An antibody Fv against an Azospirillum HTH cro/C1-type domain-containing protein

The starting design is an antibody Fv that sits against a loop and the following helix of an HTH cro/C1-type domain-containing protein from Azospirillum. All structures and effects described here come from computation, not from experiment.

Target sequence: METPPKTDIAAALNRVLLTRKERLRSKNHWAGLAKIPTTTVLDAFKGSNSTIDTLTKLAEGAGMTLAELLAHGDPDWEVQVKIRNTFRSWTIEDVDGLIRLLERRSGPRDSDAS

Starting design: VH: EVQLEQSGAELMKPGASVKISCKATGYTSPKYWIEWIKQRPGHSLEWIGEIFLADGETYYNEKVKGKVTFTADASSNTAYMQLSSLTSEDSAVYYCARGGSDLSYWGQGTTLTVSS VL: DIELTQSPATLSVTPGDSVSLSCRASQSIDDDLHWYQQKSHESPRLLIKYASELFSGIPSRFSGSGSGTDFTLSINSVETEDFGVYFCQQQEGNKLTFGGGTKLDIK

Folding the sequences together gives this model.
């Protein structure tokens, strides 16, 4: 049986707690910052279904968007989070410029004599 | 290792204001919360509130709203607590502390005595 | 608001005795309960975190147990330096709450 990769909400919450420990002192403290009941947060860490509203409040309490929080639940979360942080302020024009630079450095044209 | 060093004891008259400091030393940045705790003689510990040292974000116990103001100086890793309109009920030892859900680092305490 | 009730208020023992101190929460706090010792004229120091995790540098004669609402701090073979006041503490949201304390006195 093949199981495609899925966003793991409980893992995302643990990873956000770990990576933002300077702001989020504990699960209980995070509940306070998010203005939601502590029991709701503790249940989410245990794998209970969480509403979009709850997850949005948790993301806001951690100083991030819901999309950023959810990225912490993906299999390659460290890479994804690093990419989001590194390129947070980039425009599409900046990205296109980098892509053109990288494409110029690859391929047979760099070594035409070979 | 983190150490929290508090300012010295204060003797104040009713109605005055006082500012108590808590300086963090050791291998630390200003990106953490400082908790403030009050202990009157013969009483338990009472949480006053917290401040995030890097940007000064604060949360106060509702019981002390209007009595206490927190400030911070991130460049010196120092948190401050100001108590206003002092009464004899403010006579206590005040601690700063740091940690997660638990408090693993404590200052030495600052004794405040308010008497006429 | 969650309340923490400690008992007994005072416990008189002879060095070498084993003791248990109780902390009861007014509602379930899972394992988010921490224990502190405060000797006369000193700051509190952390002993046990998360109900049962011994803090670094604390003697192994100290141990903690419990979850939910009932928590116990145990001291196996009390030593003379163990006399003082013991507090339990939990966190709800931003708020920290402490118990009233148990004073451990020499008999």
């Amino acid at each position: 049986m093949e199981t495609p990769p899925k966003t793991d909400i409980a893992a995302a919450l643990n990873r956000v707690l770990l990576t933002r420990k300077e702001r989020l002192r504990s699960k209980n403290h995070w509940a306070g910052l998010a203005k939601i009941p502590t029991t709701t947060v503790l249940d989410a860490f245990k794998g209970s279904n969480s509403t979009i509203d709850t997850l949005t409040k948790l993301a806001e309490g951690a100083g991030m968007t819901l999309a950023e929080l959810l990225a912490h639940g993906d299999p390659d979360w460290e890479v994804q989070v690093k990419i989001r942080n590194t390129f947070r302020s980039w425009t599409i024009e900046d990205v296109d410029g980098l892509i053109r630079l990288l494409e110029r450095r690859s391929g047979p044209r760099d070594s035409d004599a070979s | 290792e983190v150490q929290l060093e508090q300012s010295g004891a204060e003797l104040m008259k009713p109605g005055a204001s006082v500012k108590i400091s808590c300086k963090a030393t050791g291998y630390t940045s200003p990106k953490y919360w400082i908790e403030w705790i009050k202990q009157r003689p013969g009483h338990s510990l009472e949480w006053i509130g917290e401040i995030f040292l890097a940007d000064g974000e604060t949360y106060y116990n509702e019981k002390v709203k209007g009595k206490v103001t927190f400030t911070a100086d991130a460049s010196s890793n120092t948190a401050y607590m100001q108590l206003s309109s002092l009464t004899s009920e403010d006579s206590a030892v005040y601690y700063c502390a740091r940690g997660g859900s638990d408090l693993s680092y404590w200052g030495q305490g600052t004794t405040l005595t308010v008497s006429s | 608001d969650i309340e923490l009730t400690q008992s007994p208020a005072t416990l008189s023992v002879t060095p070498g005795d084993s003791v248990s101190l109780s902390c009861r929460a007014s509602q379930s706090i899972d394992d988010d309960l921490h224990w502190y010792q405060q000797k006369s004229h000193e700051s509190p120091r952390l002993l046990i975190k998360y109900a049962s995790e011994l803090f670094s540098g604390i003697p192994s004669r100290f141990s903690g147990s419990g979850s939910g609402t009932d928590f116990t701090l145990s001291i196996n073979s009390v030593e003379t330096e163990d006399f003082g006041v013991y507090f339990c503490q939990q966190q709800e949201g931003n708020k920290l709450t402490f118990g009233g304390g148990t004073k451990l006195d020499i008999k």

Numbering runs sequentially along each chain. Binder residues are marked VH or VL, and unmarked residues belong to the target. Arg25 forms salt bridges with VH Glu35 and VH Glu50, while Arg23 pairs with VH Glu57 and lies against VH Trp33 and VH Phe52. VH Tyr59 covers Leu33, and the VL loops make hydrogen bonds to Ser26, Asn28 and His29.

1. What happens on changing VL glycine 93 to methionine, where the CDR-L3 backbone hydrogen-bonds to the backbone of Asn28? The substitution is predicted to weaken binding greatly, and no reliable pose emerges. Such a close approach of two backbones may depend on glycine's small size and flexibility.

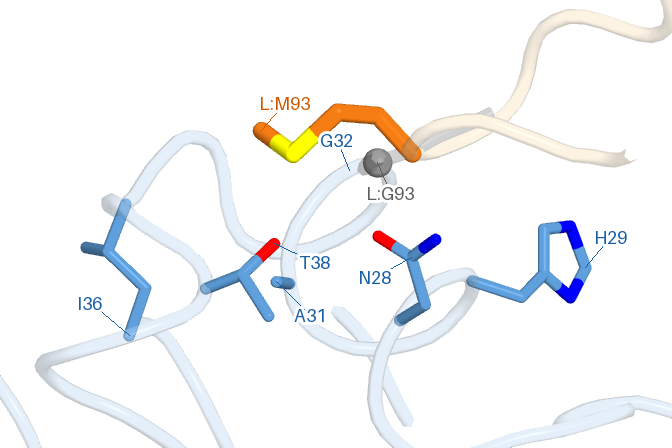
VL glycine 93 to methionine, with the old residue gray, the new one orange, and target residues including Asn28, His29 and Gly32 blue. The close-ups each come from a single predicted structure, whose polar contacts are dashed; only those that persist from model to model count as bonds in the text.

2. VH Trp33 in CDR-H1 hydrogen-bonds to the Arg23 backbone and rests against Arg23, Arg25, His29 and Leu33. What does tryptophan 33 to leucine do? Predicted binding falls sharply, and the complex cannot be modelled with confidence. Leucine is hydrophobic too, but it has neither the broad ring nor the hydrogen-bond donor that probably make tryptophan useful here.

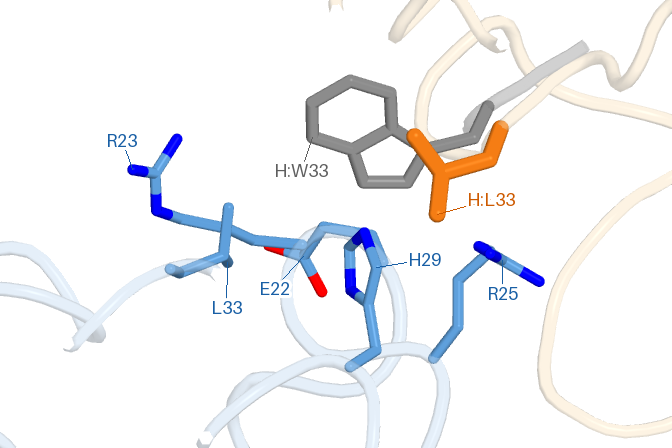
VH tryptophan 33 to leucine, laid onto the earlier pose beside target Arg23, Arg25, His29 and Leu33.

3. How about VH glycine 100 to proline, where the CDR-H3 backbone hydrogen-bonds to Arg25? This step is predicted to weaken binding and leaves the pose uncertain. Proline restricts the backbone and lacks an amide hydrogen, so it may disturb the loop's shape beside the arginine.

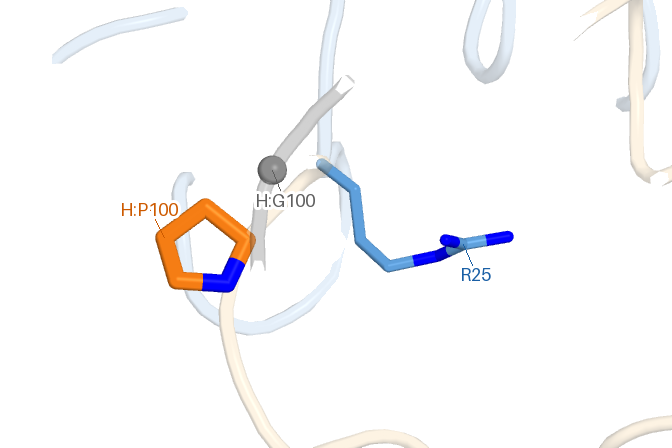
VH glycine 100 to proline beside target Arg25.

4. VL Asp30 in CDR-L1 only grazes Lys46. What follows from aspartate 30 to tyrosine? Binding is predicted to be much weaker, with no dependable placement of the Fv. So faint a contact does not explain the loss, though removing a negative charge near a lysine could contribute.

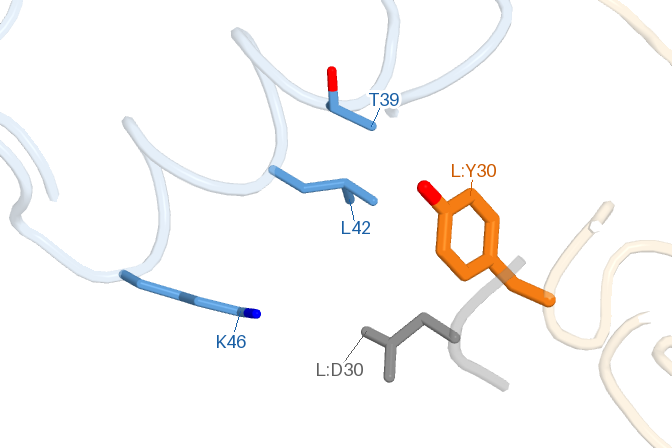
VL aspartate 30 to tyrosine near target Thr39, Leu42 and Lys46.

5. What of VH serine 101 to tyrosine, at a CDR-H3 position in light contact with Arg25 and Ser26? The substitution is predicted to weaken binding severely, and it yields no convincing complex. A lightly touching residue need not have free space around it, and the ring may simply be too large.

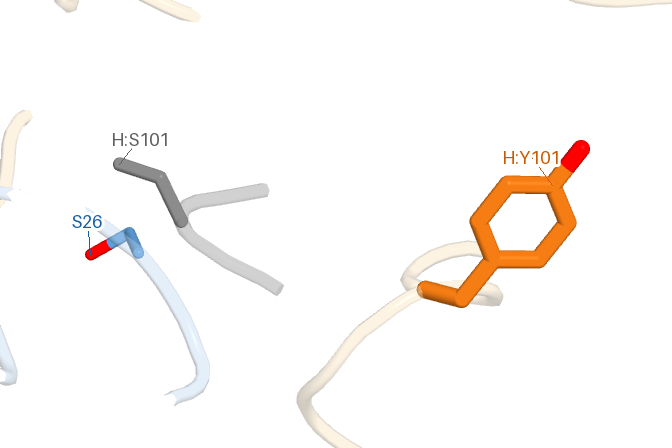
VH serine 101 to tyrosine, laid onto the earlier pose beside target Ser26.

6. VL Asp32 in CDR-L1 hydrogen-bonds to Asn28. How does aspartate 32 to asparagine fare? The prediction is a large loss of binding, without a trustworthy pose. Asparagine has nearly the same shape, which suggests that the negative charge, or the arrangement of hydrogen-bond acceptors, matters in this design.

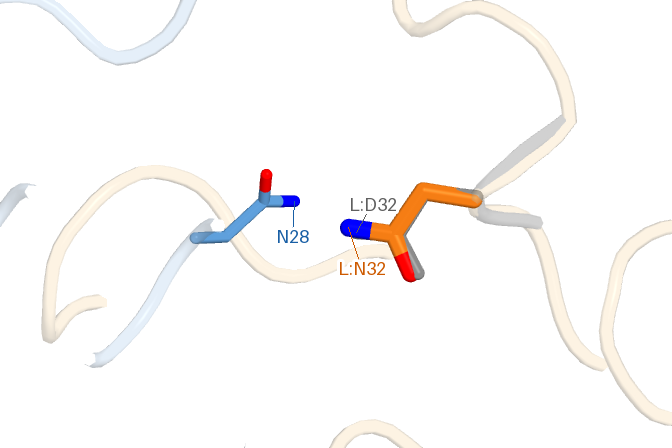
VL aspartate 32 to asparagine, laid onto the earlier pose beside target Asn28.

7. What comes of VL leucine 96 to tryptophan, where CDR-L3 just reaches Arg25? It is predicted to weaken binding, and the new contacts cannot be established. The larger side chain may crowd the space where the two binder chains receive the arginine.

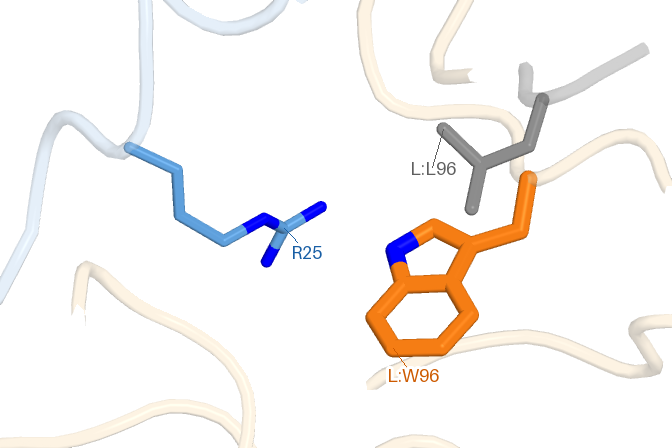
VL leucine 96 to tryptophan beside target Arg25.

8. VH Glu50 in CDR-H2 forms a salt bridge with Arg25 and a hydrogen bond with His29. What is the effect of glutamate 50 to aspartate? Modelled binding weakens, and the pose is in doubt. Aspartate keeps the charge but is one carbon shorter, so it probably reaches these partners less well.

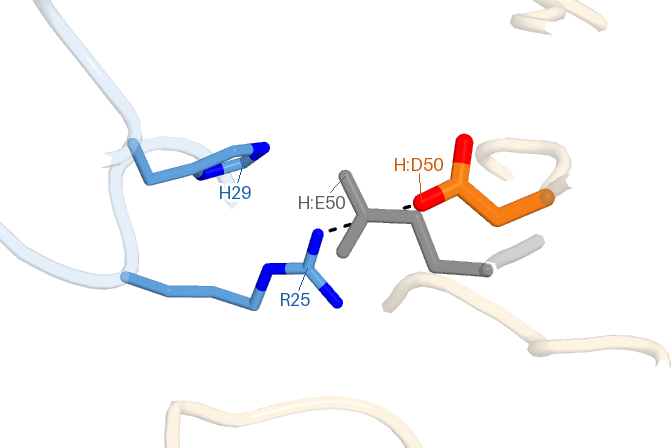
VH glutamate 50 to aspartate with target Arg25 and His29.

9. How does VH serine 101 to asparagine turn out, at the position that brushes Arg25 and Ser26? It is predicted to weaken binding, though less than tyrosine does, and again no reliable pose results. The two substitutions together suggest a cost that grows with size. The starting design remains the running best.

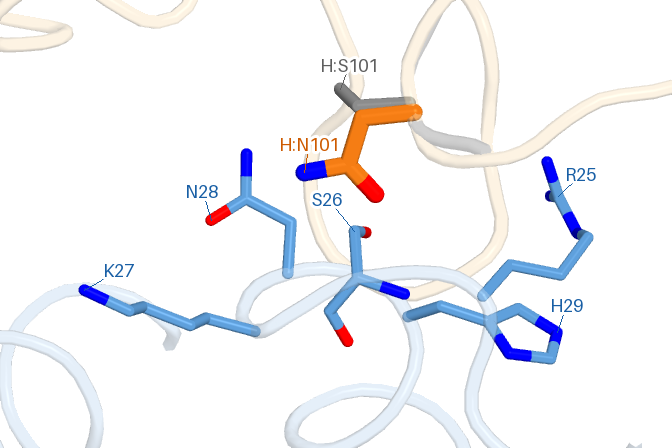
VH serine 101 to asparagine, laid onto the earlier pose near target Arg25 through His29.

10. VH Glu57 in CDR-H2 forms a salt bridge with Arg23. What does glutamate 57 to lysine do? The substitution is predicted to strengthen binding and gives a new running best. The lysine hardly meets Arg23, which pairs with VH Asp55 instead. VH Tyr59 gains a hydrogen bond to the Leu33 backbone, and VL Gln91 switches its hydrogen bond from Ser26 to Arg25. The bonds from VH Glu50 to His29 and from VL Asp32 to Asn28 disappear. The benefit may come from this wider resettling more than from the positive charge itself.

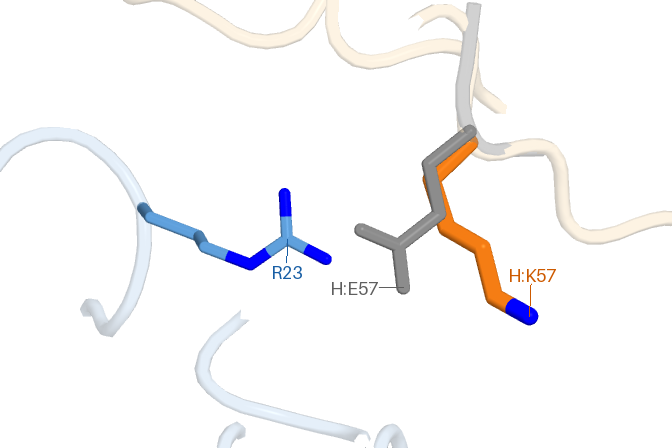
VH glutamate 57 to lysine beside target Arg23, with the earlier binder laid onto the variant's pose.

11. With VH Lys57 in place, VH Ser101 lightly touches only Arg25. What does serine 101 to tyrosine do in this setting? Predicted binding drops far below that of the running best, with no credible pose. The resettled interface apparently still has no room for a ring here.

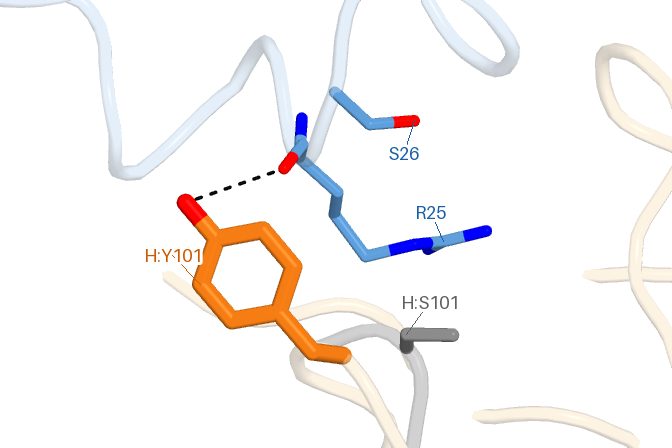
VH serine 101 to tyrosine near target Arg25 and Ser26.

12. VL Gln91 in CDR-L3 now hydrogen-bonds to Arg25 and lies against His29. What about glutamine 91 to glutamate? This step is predicted to strengthen binding greatly and is carried forward. VL Glu91 forms a salt bridge with Arg25, which gives up its bridge to VH Glu35 and its bond to the VH Gly100 backbone. VH Phe52 gains contact with Glu22, and VH Tyr59 with Lys35. The likely advantage is a complementary charge on a side chain that already reaches the arginine.

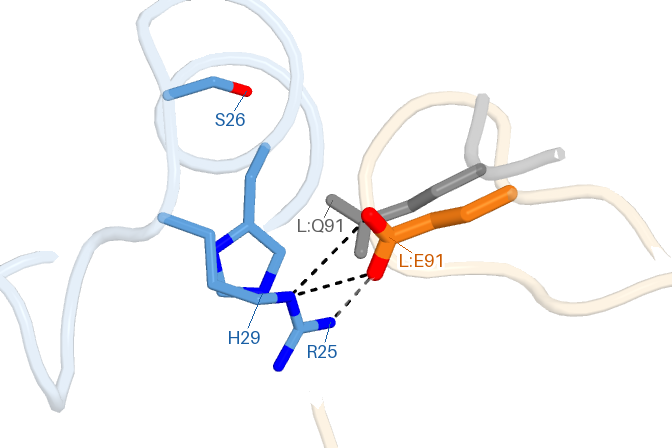
VL glutamine 91 to glutamate with target Arg25, Ser26 and His29.

13. What results from VL glycine 93 to serine, where the backbone still hydrogen-bonds to Asn28? Binding is predicted to weaken, so glycine stays. Yet serine keeps that bond and adds one to the Gly32 backbone, while VH Glu35 regains its bridge to Arg25 and VH Glu50 its bond to His29. These contacts do not explain the loss. Taken with the methionine result, it suggests a loop shape that suits glycine.

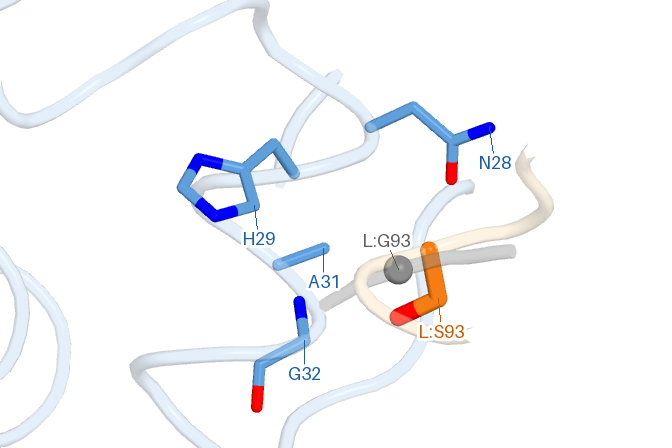
VL glycine 93 to serine near target Asn28, His29, Ala31 and Gly32.

14. In the running best, VH Lys57 rests against Arg23. How does lysine 57 to phenylalanine compare? It is predicted to strengthen binding, and this variant becomes the running best. The ring contacts both Arg23 and Gly61, although VH Tyr59 loses its hydrogen bond to the Leu33 backbone. A flat aromatic surface probably covers this patch better than either charged residue does.

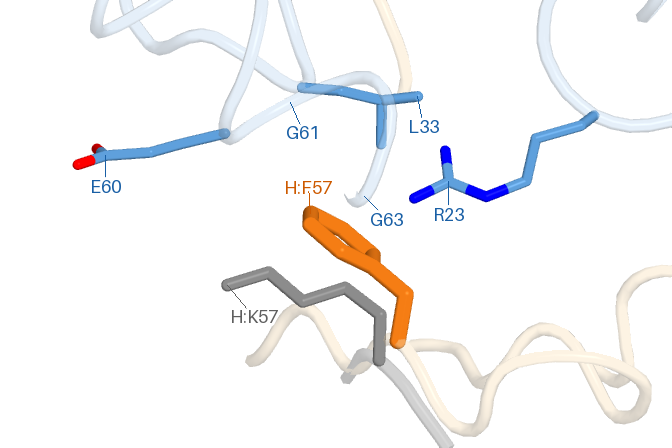
VH lysine 57 to phenylalanine near target Arg23, Leu33, Glu60 and Gly61.

15. VL Asn94 in CDR-L3 sits against Gly32 and Leu33. What happens with asparagine 94 to leucine? The substitution is predicted to weaken binding greatly and is not kept. Leucine retains both contacts and adds His29. VH Glu35 and VH Glu50 gain salt bridges to Arg25, and the latter also bonds to His29, but VH Lys31 loses contact with Glu22 and VH Tyr59 with Lys35. The Fv may tilt away from those outer contacts, though the exchange does not readily account for so large a loss.

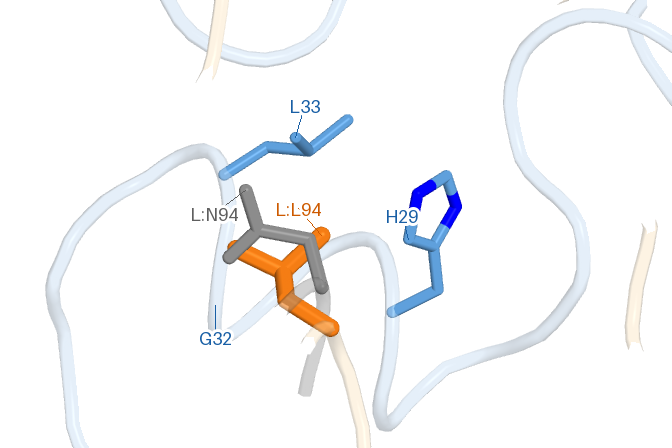
VL asparagine 94 to leucine with target His29, Gly32 and Leu33.

16. What of VH glycine 100 to glutamate, now that this position only skims Arg25? Predicted binding is essentially unchanged, and the running best keeps its glycine. The glutamate leans on Arg25 without forming a salt bridge. A side chain seems to fit here, which points to backbone restriction as proline's problem.

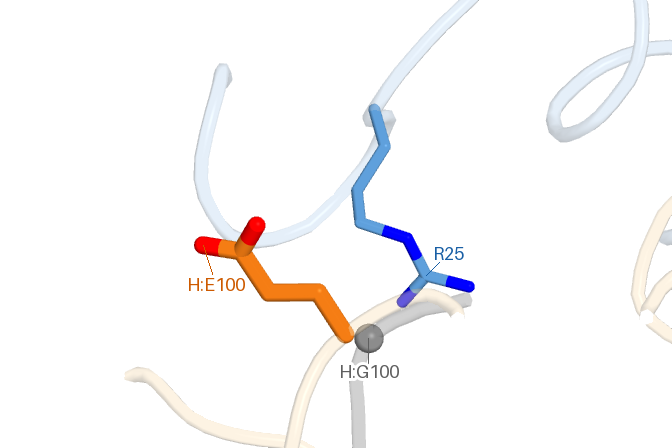
VH glycine 100 to glutamate beside target Arg25.

17. VH Asp55 in CDR-H2 forms a salt bridge with Arg23. What does aspartate 55 to tryptophan bring? A steep fall in binding is predicted, and the Fv can no longer be placed with confidence. The probable cause is that Arg23 loses its charged partner, perhaps with added crowding from the ring.

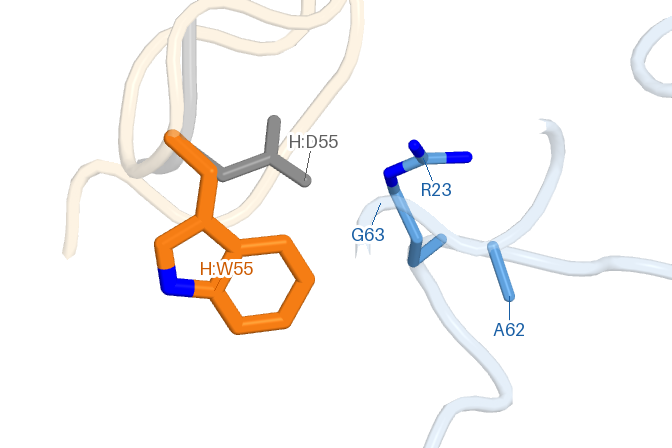
VH aspartate 55 to tryptophan, laid onto the earlier pose near target Arg23, Ala62 and Gly63.

The best design overall comes from step 14. It differs from the start by VH glutamate 57 to phenylalanine, reached by way of lysine, and VL glutamine 91 to glutamate. Its interface is modelled with confidence, and it is predicted to bind far more strongly than the starting design.

Final design: VH: EVQLEQSGAELMKPGASVKISCKATGYTSPKYWIEWIKQRPGHSLEWIGEIFLADGFTYYNEKVKGKVTFTADASSNTAYMQLSSLTSEDSAVYYCARGGSDLSYWGQGTTLTVSS VL: DIELTQSPATLSVTPGDSVSLSCRASQSIDDDLHWYQQKSHESPRLLIKYASELFSGIPSRFSGSGSGTDFTLSINSVETEDFGVYFCQQEEGNKLTFGGGTKLDIK

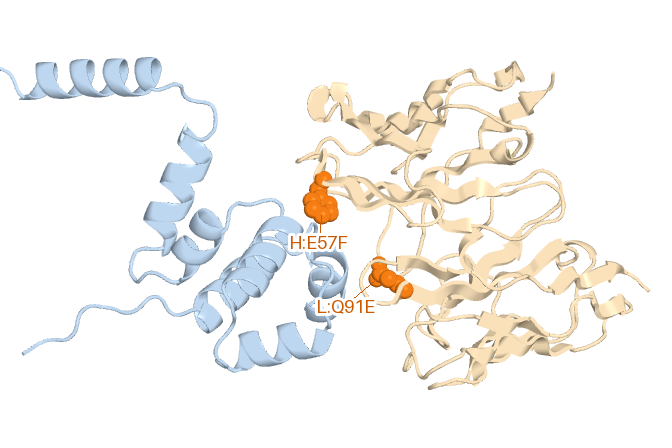
The whole final complex, with the target pale blue, the binder pale orange, and the side chains that differ from the start as orange spheres.

What, then, does this target want from a binder? The predictions favor a well-placed acid for each of the two arginines, VL Glu91 for Arg25 and VH Asp55 for Arg23. They also favor aromatic rings around Arg23, supplied by VH Trp33, VH Phe52 and VH Phe57, with VH Tyr59 lying over Leu33 and Lys35 and VH Lys31 meeting Glu22. Against the helix that bears Asn28 and Gly32, they prefer glycine at VL 93 and asparagine at VL 94.

The predictions go against larger residues at VH 101 and VL 96, proline at VH 100, leucine at VH 33 or VL 94, a shorter acid at VH 50, and the replacements tried for the aspartates at VL 30, VL 32 and VH 55. Extra contacts alone are a poor guide, since a variant can gain hydrogen bonds and salt bridges and still be predicted to bind more weakly.